The target is a Streptococcaceae protein from a HicA family toxin-antitoxin system.

Target sequence: MGKEKELQKIKDNPKSVTPERLESLCKKYGFMWKQGTNHSITSHALLEESYPIPRHKPIKPVYVKKVIKMIEKVIELEEGLSDER

Starting nanobody, numbered sequentially along the chain: DVQLVESGGGLVQPGGSLRLSCAASGRTRGIIAMGWFRQAPGKEREFVVAITAVRTFPDAVSLEGRFTISRDNAKNTVYLQINSLRPEDTAVYYCASTNTGNADALYRPDAYDYWGQGTLVTVSS

The predicted pose of the binder on its target:
Amino acid sequence: MGKEKELQKIKDNPKSVTPERLESLCKKYGFMWKQGTNHSITSHALLEESYPIPRHKPIKPVYVKKVIKMIEKVIELEEGLSDER
Amino acid sequence: DVQLVESGGGLVQPGGSLRLSCAASGRTRGIIAMGWFRQAPGKEREFVVAITAVRTFPDAVSLEGRFTISRDNAKNTVYLQINSLRPEDTAVYYCASTNTGNADALYRPDAYDYWGQGTLVTVSS
Repeated sequence: MGKEKELQKIKDNPKSVTPERLESLCKKYGFMWKQGTNHSITSHALLEESYPIPRHKPIKPVYVKKVIKMIEKVIELEEGLSDER
Repeated sequence: DVQLVESGGGLVQPGGSLRLSCAASGRTRGIIAMGWFRQAPGKEREFVVAITAVRTFPDAVSLEGRFTISRDNAKNTVYLQINSLRPEDTAVYYCASTNTGNADALYRPDAYDYWGQGTLVTVSS
């Protein structure tokens, strides 16, 4: 399944998203994912700040929605880097 | 297939300055970061600095503010300004590019997919 389709599925239903599923999506978009003591931490070289996510299953929708926004920002920034224009 | 071509190396006196250039061509779509590494004789290749569209690495100024990376988005070119040169800065300077978004990986040579042939900087002693 393509990463774009998976992104849309999670956007459409942010409830019941497991940490493993969100981690997999983030990695497909080039994010770093590290498991810390109380939180997992994700980041991307095109974003200035990392984002901690509490280590609960399932991940509460507020965190899923924030990560989705971060992924969408990376997509926007990568499109601005394209030399297709 | 990305091709990277460094230029601007040469012989300089201590305290002098150089500006190195790295032009990327080929399949530059998808490059997330470009970086500079250097290798002095008998030493391993060492990270100097890297840049993405939004920030530089490390966040703090490298080597007491003597090394500054910049980017010309229109030309897929990055520059390394080296000021207050010292004999210990003598090295071959390499440009490299990567499609990884993993910020922690940018400090390691193994994260970079493409490398230039290098440009020699010699600082007289």

All structures and binding effects here are computed, and would need confirming by experiment.

## Variant 1: T28L/F57L

Predicted affinity for T28L/F57L fell far below that of the starting design, which remained the lead. The binder's T28, in CDR1, had no stable contact, while F57, in CDR2, rested against target A45. The variant could not be placed reliably on the target. Losing the aromatic ring may have mattered, but neither mutation was tested alone.

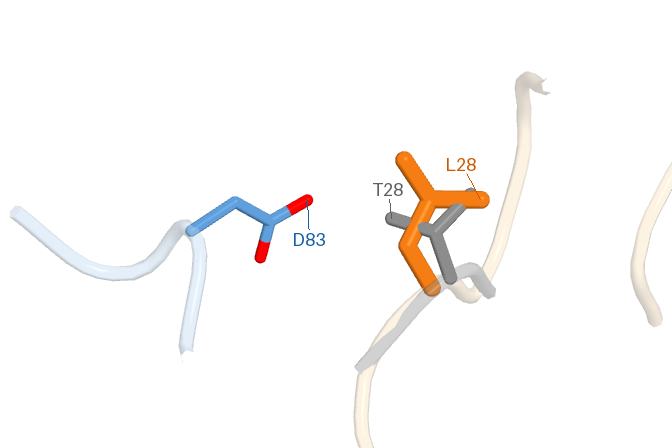
T28L overlaid on the earlier pose near target D83, with the old side chain gray, the new one orange and the target blue. Each close-up shows one of several predicted models, with close polar atoms joined by dashes; the discussion ignores those that don't recur across predictions.

## Variant 2: R55F

Carrying R55F, the binder was predicted to bind much more weakly than the current lead. Its R55, in CDR2, had hydrogen-bonded to the backbone of target L47. A phenylalanine side chain cannot donate that bond, which may be why no convincing binding pose emerged.

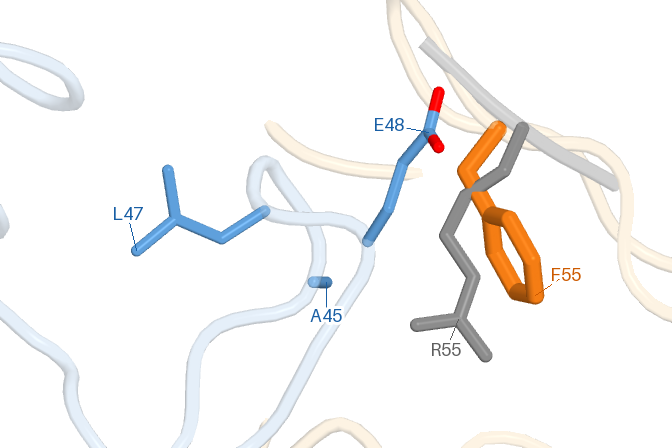
R55F overlaid on the earlier pose, beside target A45, L47 and E48.

## Variant 3: V54L

With V54L in place, the modelled binder fell well short of the current lead. Its V54, also in CDR2, had nestled against target L46, whereas the leucine variant had no dependable pose. Both side chains are hydrophobic, so leucine's extra length or different branching probably suited the site poorly.

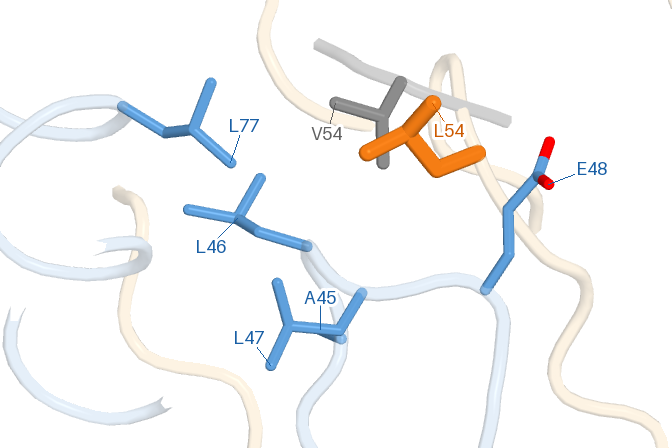
V54L with target A45, L46, L47, E48 and L77.

## Variant 4: R55K/N102P

The binder bearing R55K/N102P was expected to engage the target far less tightly than the current lead, and its pose was uncertain. Binder R55 had bonded to the backbone of target L47, and N102, in CDR3, had touched target M32. Lysine keeps arginine's charge but has less reach, while proline constrains the loop and removes a backbone NH. Either could have been responsible.

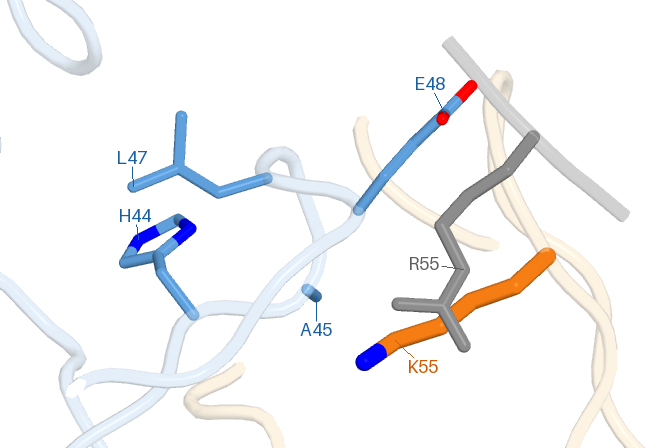
R55K with target H44, A45, L47 and E48.

## Variant 5: T28H/D104W

According to the structural model, T28H/D104W decreased binding relative to the current lead. Binder T28 had no regular partner, but D104, in CDR3, had formed a salt bridge with target K34. Trading that negative charge for a bulky, neutral ring is a plausible cause, though the mutations came together and gave no trustworthy pose to inspect.

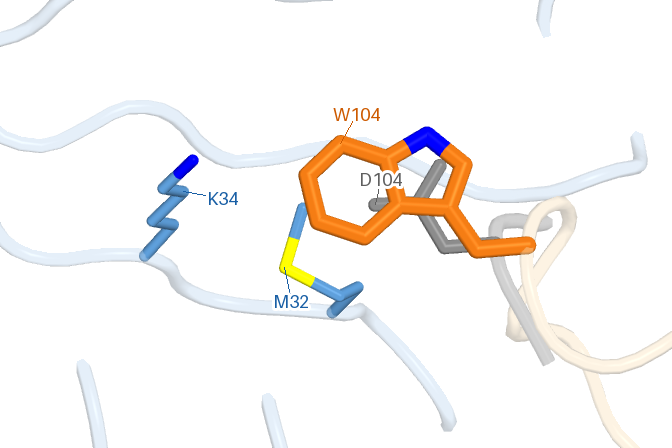
D104W with target M32 and K34.

## Variant 6: V54I/G101I

Computed affinity for V54I/G101I was severely compromised against the current lead. Binder V54 had contacted target L46, and G101, in CDR3, had shared a backbone-to-backbone hydrogen bond with target A45. Both mutations added hydrophobic bulk beside the same target loop. Crowding is possible, but the new contacts could not be established.

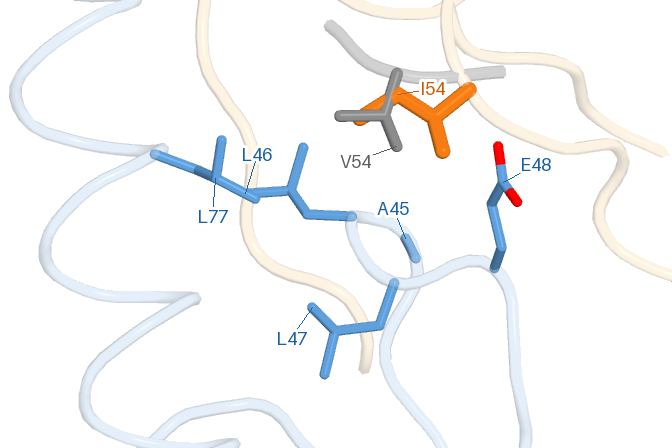
V54I with target A45, L46, L47, E48 and L77.

## Variant 7: F57L/A103Y

Carrying F57L/A103Y, the binder was heavily impaired in predicted binding, so the starting design stayed the current lead. Binder F57 and A103 had both pressed on target A45, from CDR2 and CDR3 respectively. Shrinking one and giving the other a rigid ring may have spoiled that shared fit, although there was no reliable pose to confirm it.

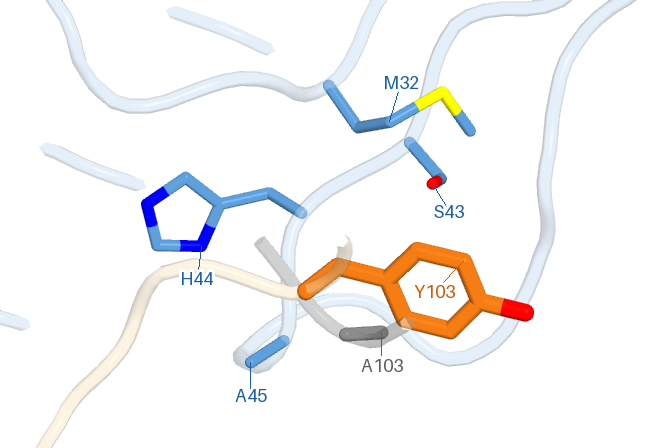
A103Y with target M32, S43, H44 and A45.

## Variant 8: N99S/L106I

With N99S/L106I in place, the binder was predicted to outbind the current lead, and both CDR3 mutations were carried forward. Binder position 99 made no lasting contact as either asparagine or serine. L106 had only grazed target A45, whereas I106 packed against it, while the binder's A103 eased away from that residue.

Isoleucine branches closer to the backbone than leucine, which may have presented a better hydrophobic surface to the small alanine. An indirect contribution from S99 cannot be excluded.

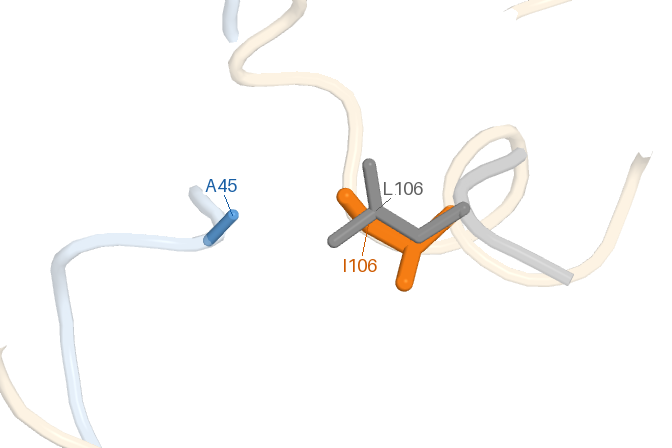
L106I with target A45.

## Variant 9: F57I/A103M

The binder bearing F57I/A103M engaged the target more tightly in the model than the current lead did, and took its place. Binder A103 had merely brushed target M32, S43, H44 and A45, but M103 packed against all of them. Meanwhile, I57 kept only a light touch on target A45, and I106 lost its packing there.

Methionine is long and flexible, so it can follow an uneven surface. Its broader contact may have outweighed those losses, though the pair was only assessed together.

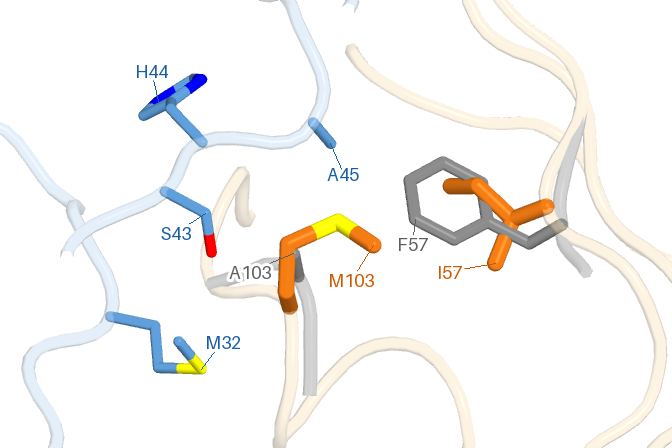
F57I/A103M with target M32, S43, H44 and A45.

## Variant 10: I32F/T52L

According to the model, I32F/T52L sharply decreased binding compared with the current lead and left the pose unresolved. Binder I32, in CDR1, had leaned on target L46. T52, in CDR2, had both packed against target A45 and hydrogen-bonded to its backbone. Leucine lacks threonine's hydroxyl and phenylalanine needs more room than isoleucine, so either could have hurt.

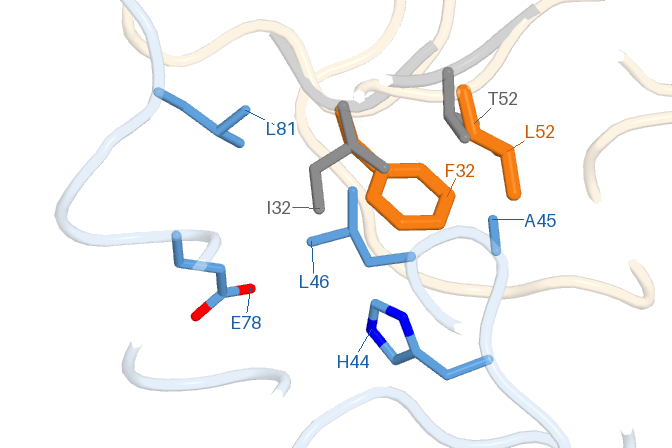
I32F/T52L overlaid on the earlier pose, with target H44, A45, L46, E78 and L81.

## Variant 11: G101Y

Predicted affinity for G101Y was far poorer than the current lead's. Binder G101 had lain close enough to target A45 for their backbones to hydrogen-bond, while the tyrosine variant found no clear placement. A large aromatic side chain probably could not fit where the chains approached so closely.

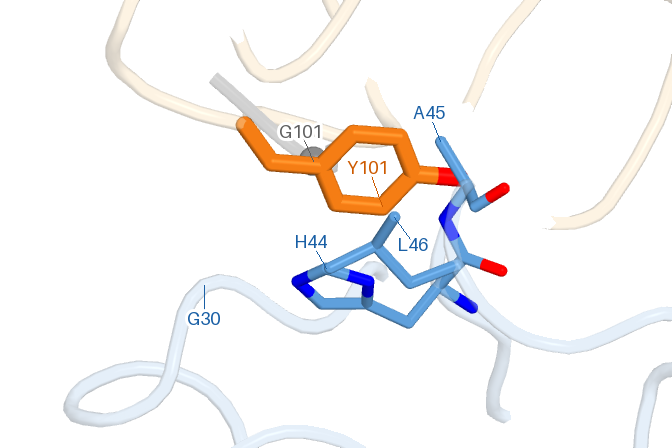
G101Y overlaid on the earlier pose, with target G30, H44, A45 and L46.

## Variant 12: R29T/G101M

Carrying R29T/G101M, the binder was expected to bind much less well than the current lead. Its R29, in CDR1, had lain against target S82, and G101 had bonded to target A45. The shorter threonine may have lost reach, or the long methionine may have lacked room. Without a credible pose, these possibilities could not be separated.

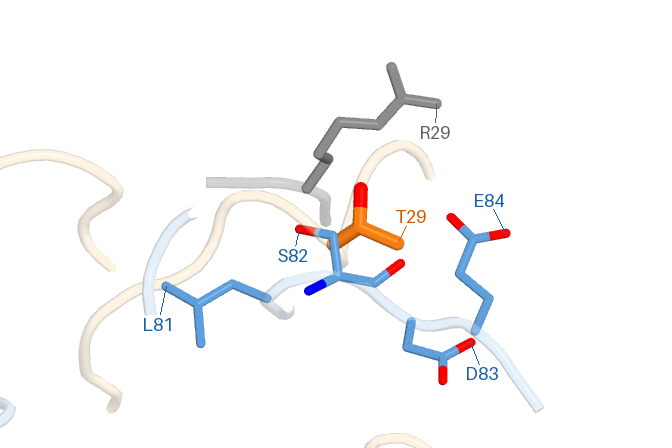
R29T overlaid on the earlier pose, with target L81, S82, D83 and E84.

## Variant 13: I31P

With I31P in place, the modelled binder badly underperformed the current lead. In CDR1, I31 had skimmed target L81, and P31 made no persistent contact, although neighbouring I32 gained packing on L81.

In CDR3, binder G101 moved its backbone bond from target A45 to H44. Binder N102 lost its backbone bond to target G30 and its contact with M32, packing against G30 instead. Proline may have reshaped CDR1 and disturbed the adjacent loop, but the contacts do not clearly explain so large a drop.

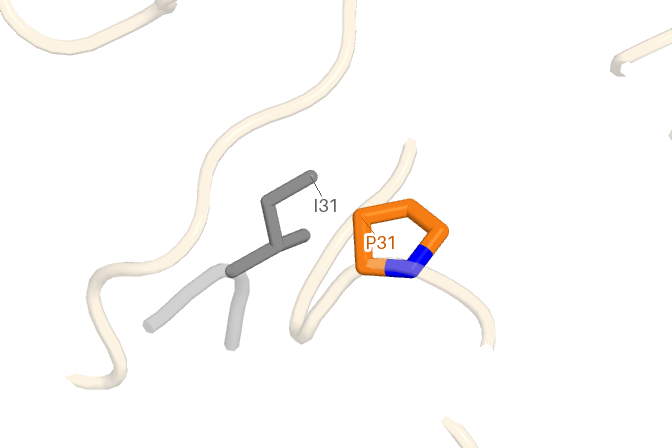
I31P, with no target residue near enough to be drawn.

## Variant 14: G30L/V54H

The binder bearing G30L/V54H was predicted to hold the target far less tightly than the current lead. Binder position 30, in CDR1, swapped a faint contact with target S82 for one with R85. H54 kept valine's contacts with target L46 and L47 and added E48.

The pose shifted, however. The binder lost R29's contact with target S82, along with T52's packing and G101's backbone bond at target A45. New contacts with target G30, H44 and L81 apparently did not compensate. A side chain that touches more residues does not necessarily fit better.

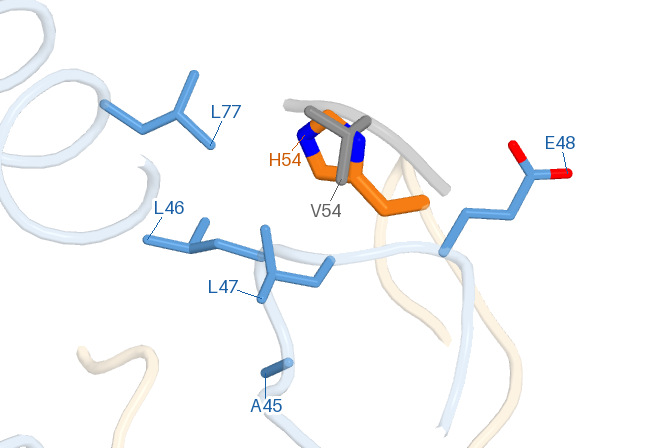
V54H with target A45, L46, L47, E48 and L77.

## Variant 15: R55Y

In the structural model, R55Y greatly reduced binding relative to the current lead, with no well-defined pose. Binder R55 had still been bonded to the backbone of target L47. Tyrosine can donate a hydrogen bond, yet it fared poorly as phenylalanine had, suggesting that arginine's geometry, flexibility or charge mattered here.

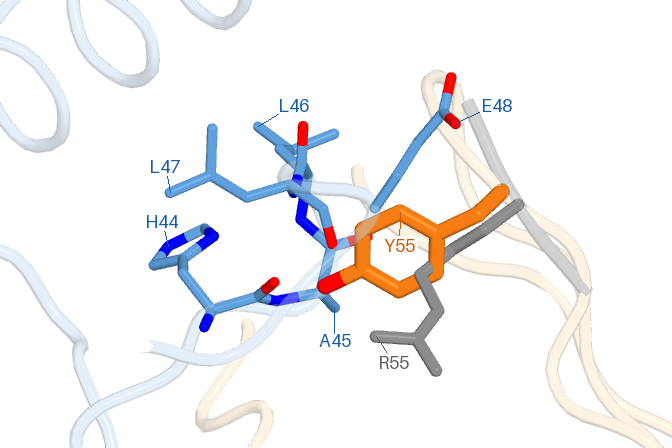
R55Y overlaid on the earlier pose, with target H44, A45, L46, L47 and E48.

## Variant 16: G30P/V54P

Computed affinity for G30P/V54P dropped steeply from that of the current lead. Binder P30 packed against target L81, where glycine had only grazed S82, and P54 added target E48 to valine's L46 and L47 contacts.

Elsewhere, the binder gained packing on target L81 and G30 and a bond to H44, but lost R29's contact with target S82 and the backbone bonds to target A45 and G30. The prolines may have strained their loops, though the contacts alone do not settle the cause.

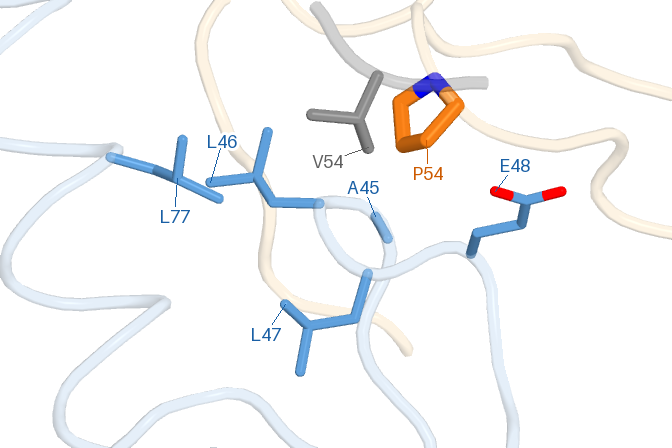
V54P with target A45, L46, L47, E48 and L77.

## Variant 17: G101T

Carrying G101T, the binder was greatly improved in predicted binding and became the current lead. In place of glycine's backbone bond with target A45, T101 made a backbone hydrogen bond to target H44, packed against L46 and hydrogen-bonded to E78.

The pose shifted too. Binder I32 moved from target L46 to L81, and binder R55 and D59 both gained hydrogen bonds to target S50. R29's packing on target S82 and N102's backbone bond with target G30 were lost.

Threonine offers a methyl group for a hydrophobic neighbour and a hydroxyl for a carboxylate. That compact combination probably explains why it suited a position where variants with the larger isoleucine, tyrosine and methionine had struggled.

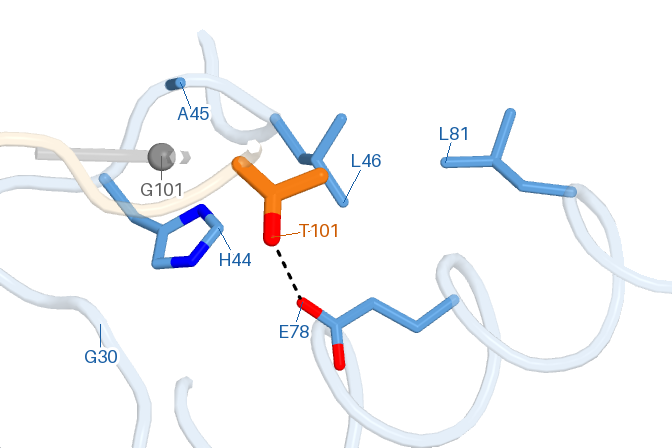
G101T with target G30, H44, A45, L46, E78 and L81.

## Variant 18: M103I/D104N

With M103I/D104N in place, the binder was predicted to trail the current lead by a wide margin. Binder I103 kept the backbone bond with target G30 and the packing on M32 and H44, but exchanged target A45 for F31. Binder D104, by now salt-bridged to target K27, gave way to a neutral asparagine that bonded to the backbone of target F31. Binder D59 also lost its bond to target S50. The missing charge, the shorter reach at 103, or both may account for the loss.

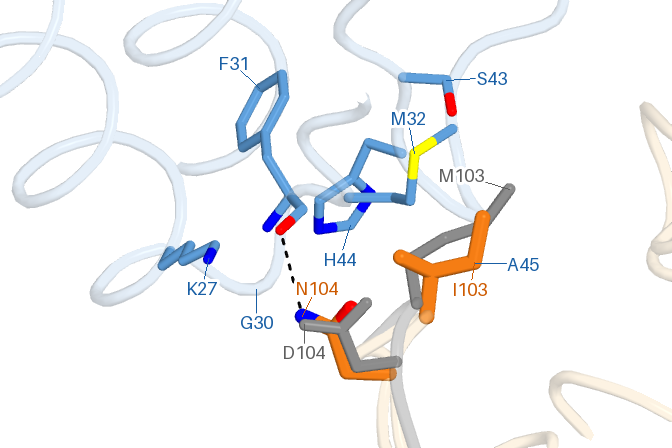
M103I/D104N with target K27, G30, F31, M32, S43, H44 and A45.

## What this target wants

The best design overall was variant 17, which carried F57I/N99S/G101T/A103M/L106I. It was predicted to bind far better than the starting nanobody, with a confidently modelled interface.

Final sequence: DVQLVESGGGLVQPGGSLRLSCAASGRTRGIIAMGWFRQAPGKEREFVVAITAVRTIPDAVSLEGRFTISRDNAKNTVYLQINSLRPEDTAVYYCASTSTTNMDAIYRPDAYDYWGQGTLVTVSS

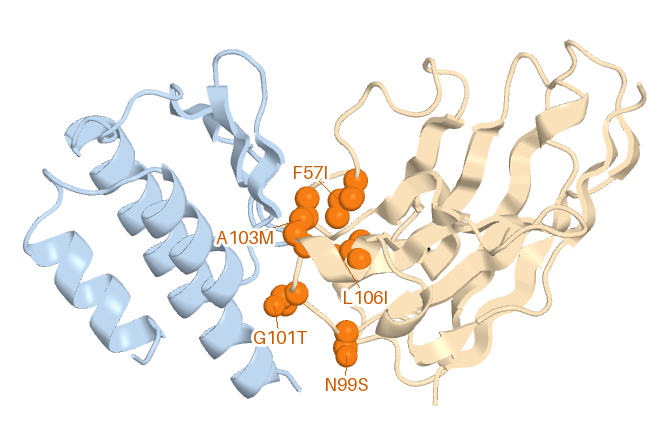
The final complex, with the target pale blue, the binder pale orange and the side chains that differ from the start as orange spheres.

The predictions favor a binder that holds the target's H44 to S50 loop with both CDR2 and CDR3. In CDR2, that means a small hydroxyl-bearing T52 at target A45, a compact hydrophobic V54 against target L46 to E48, and R55 bonding to the target's L47 backbone and, alongside D59, to target S50.

In CDR3, they favor threonine at 101, the only gain traced to a single mutation, linking target H44, L46 and E78. Paired mutations give less direct support to a flexible methionine at 103, across target M32, H44 and A45, and a negative charge at 104, facing target K27. Binder I32, N102 and Y107 complete the interface against target L81, G30 and M32 respectively.

The predictions argue against aromatics at binder position 55, leucine at 54, tyrosine at 101 and proline at 31. Other replacements for V54, other large side chains at 101 and other loop prolines also appeared only in weaker variants, though always with a second mutation. Extra size looked most useful where a side chain could follow the target's surface or meet a matching polar partner.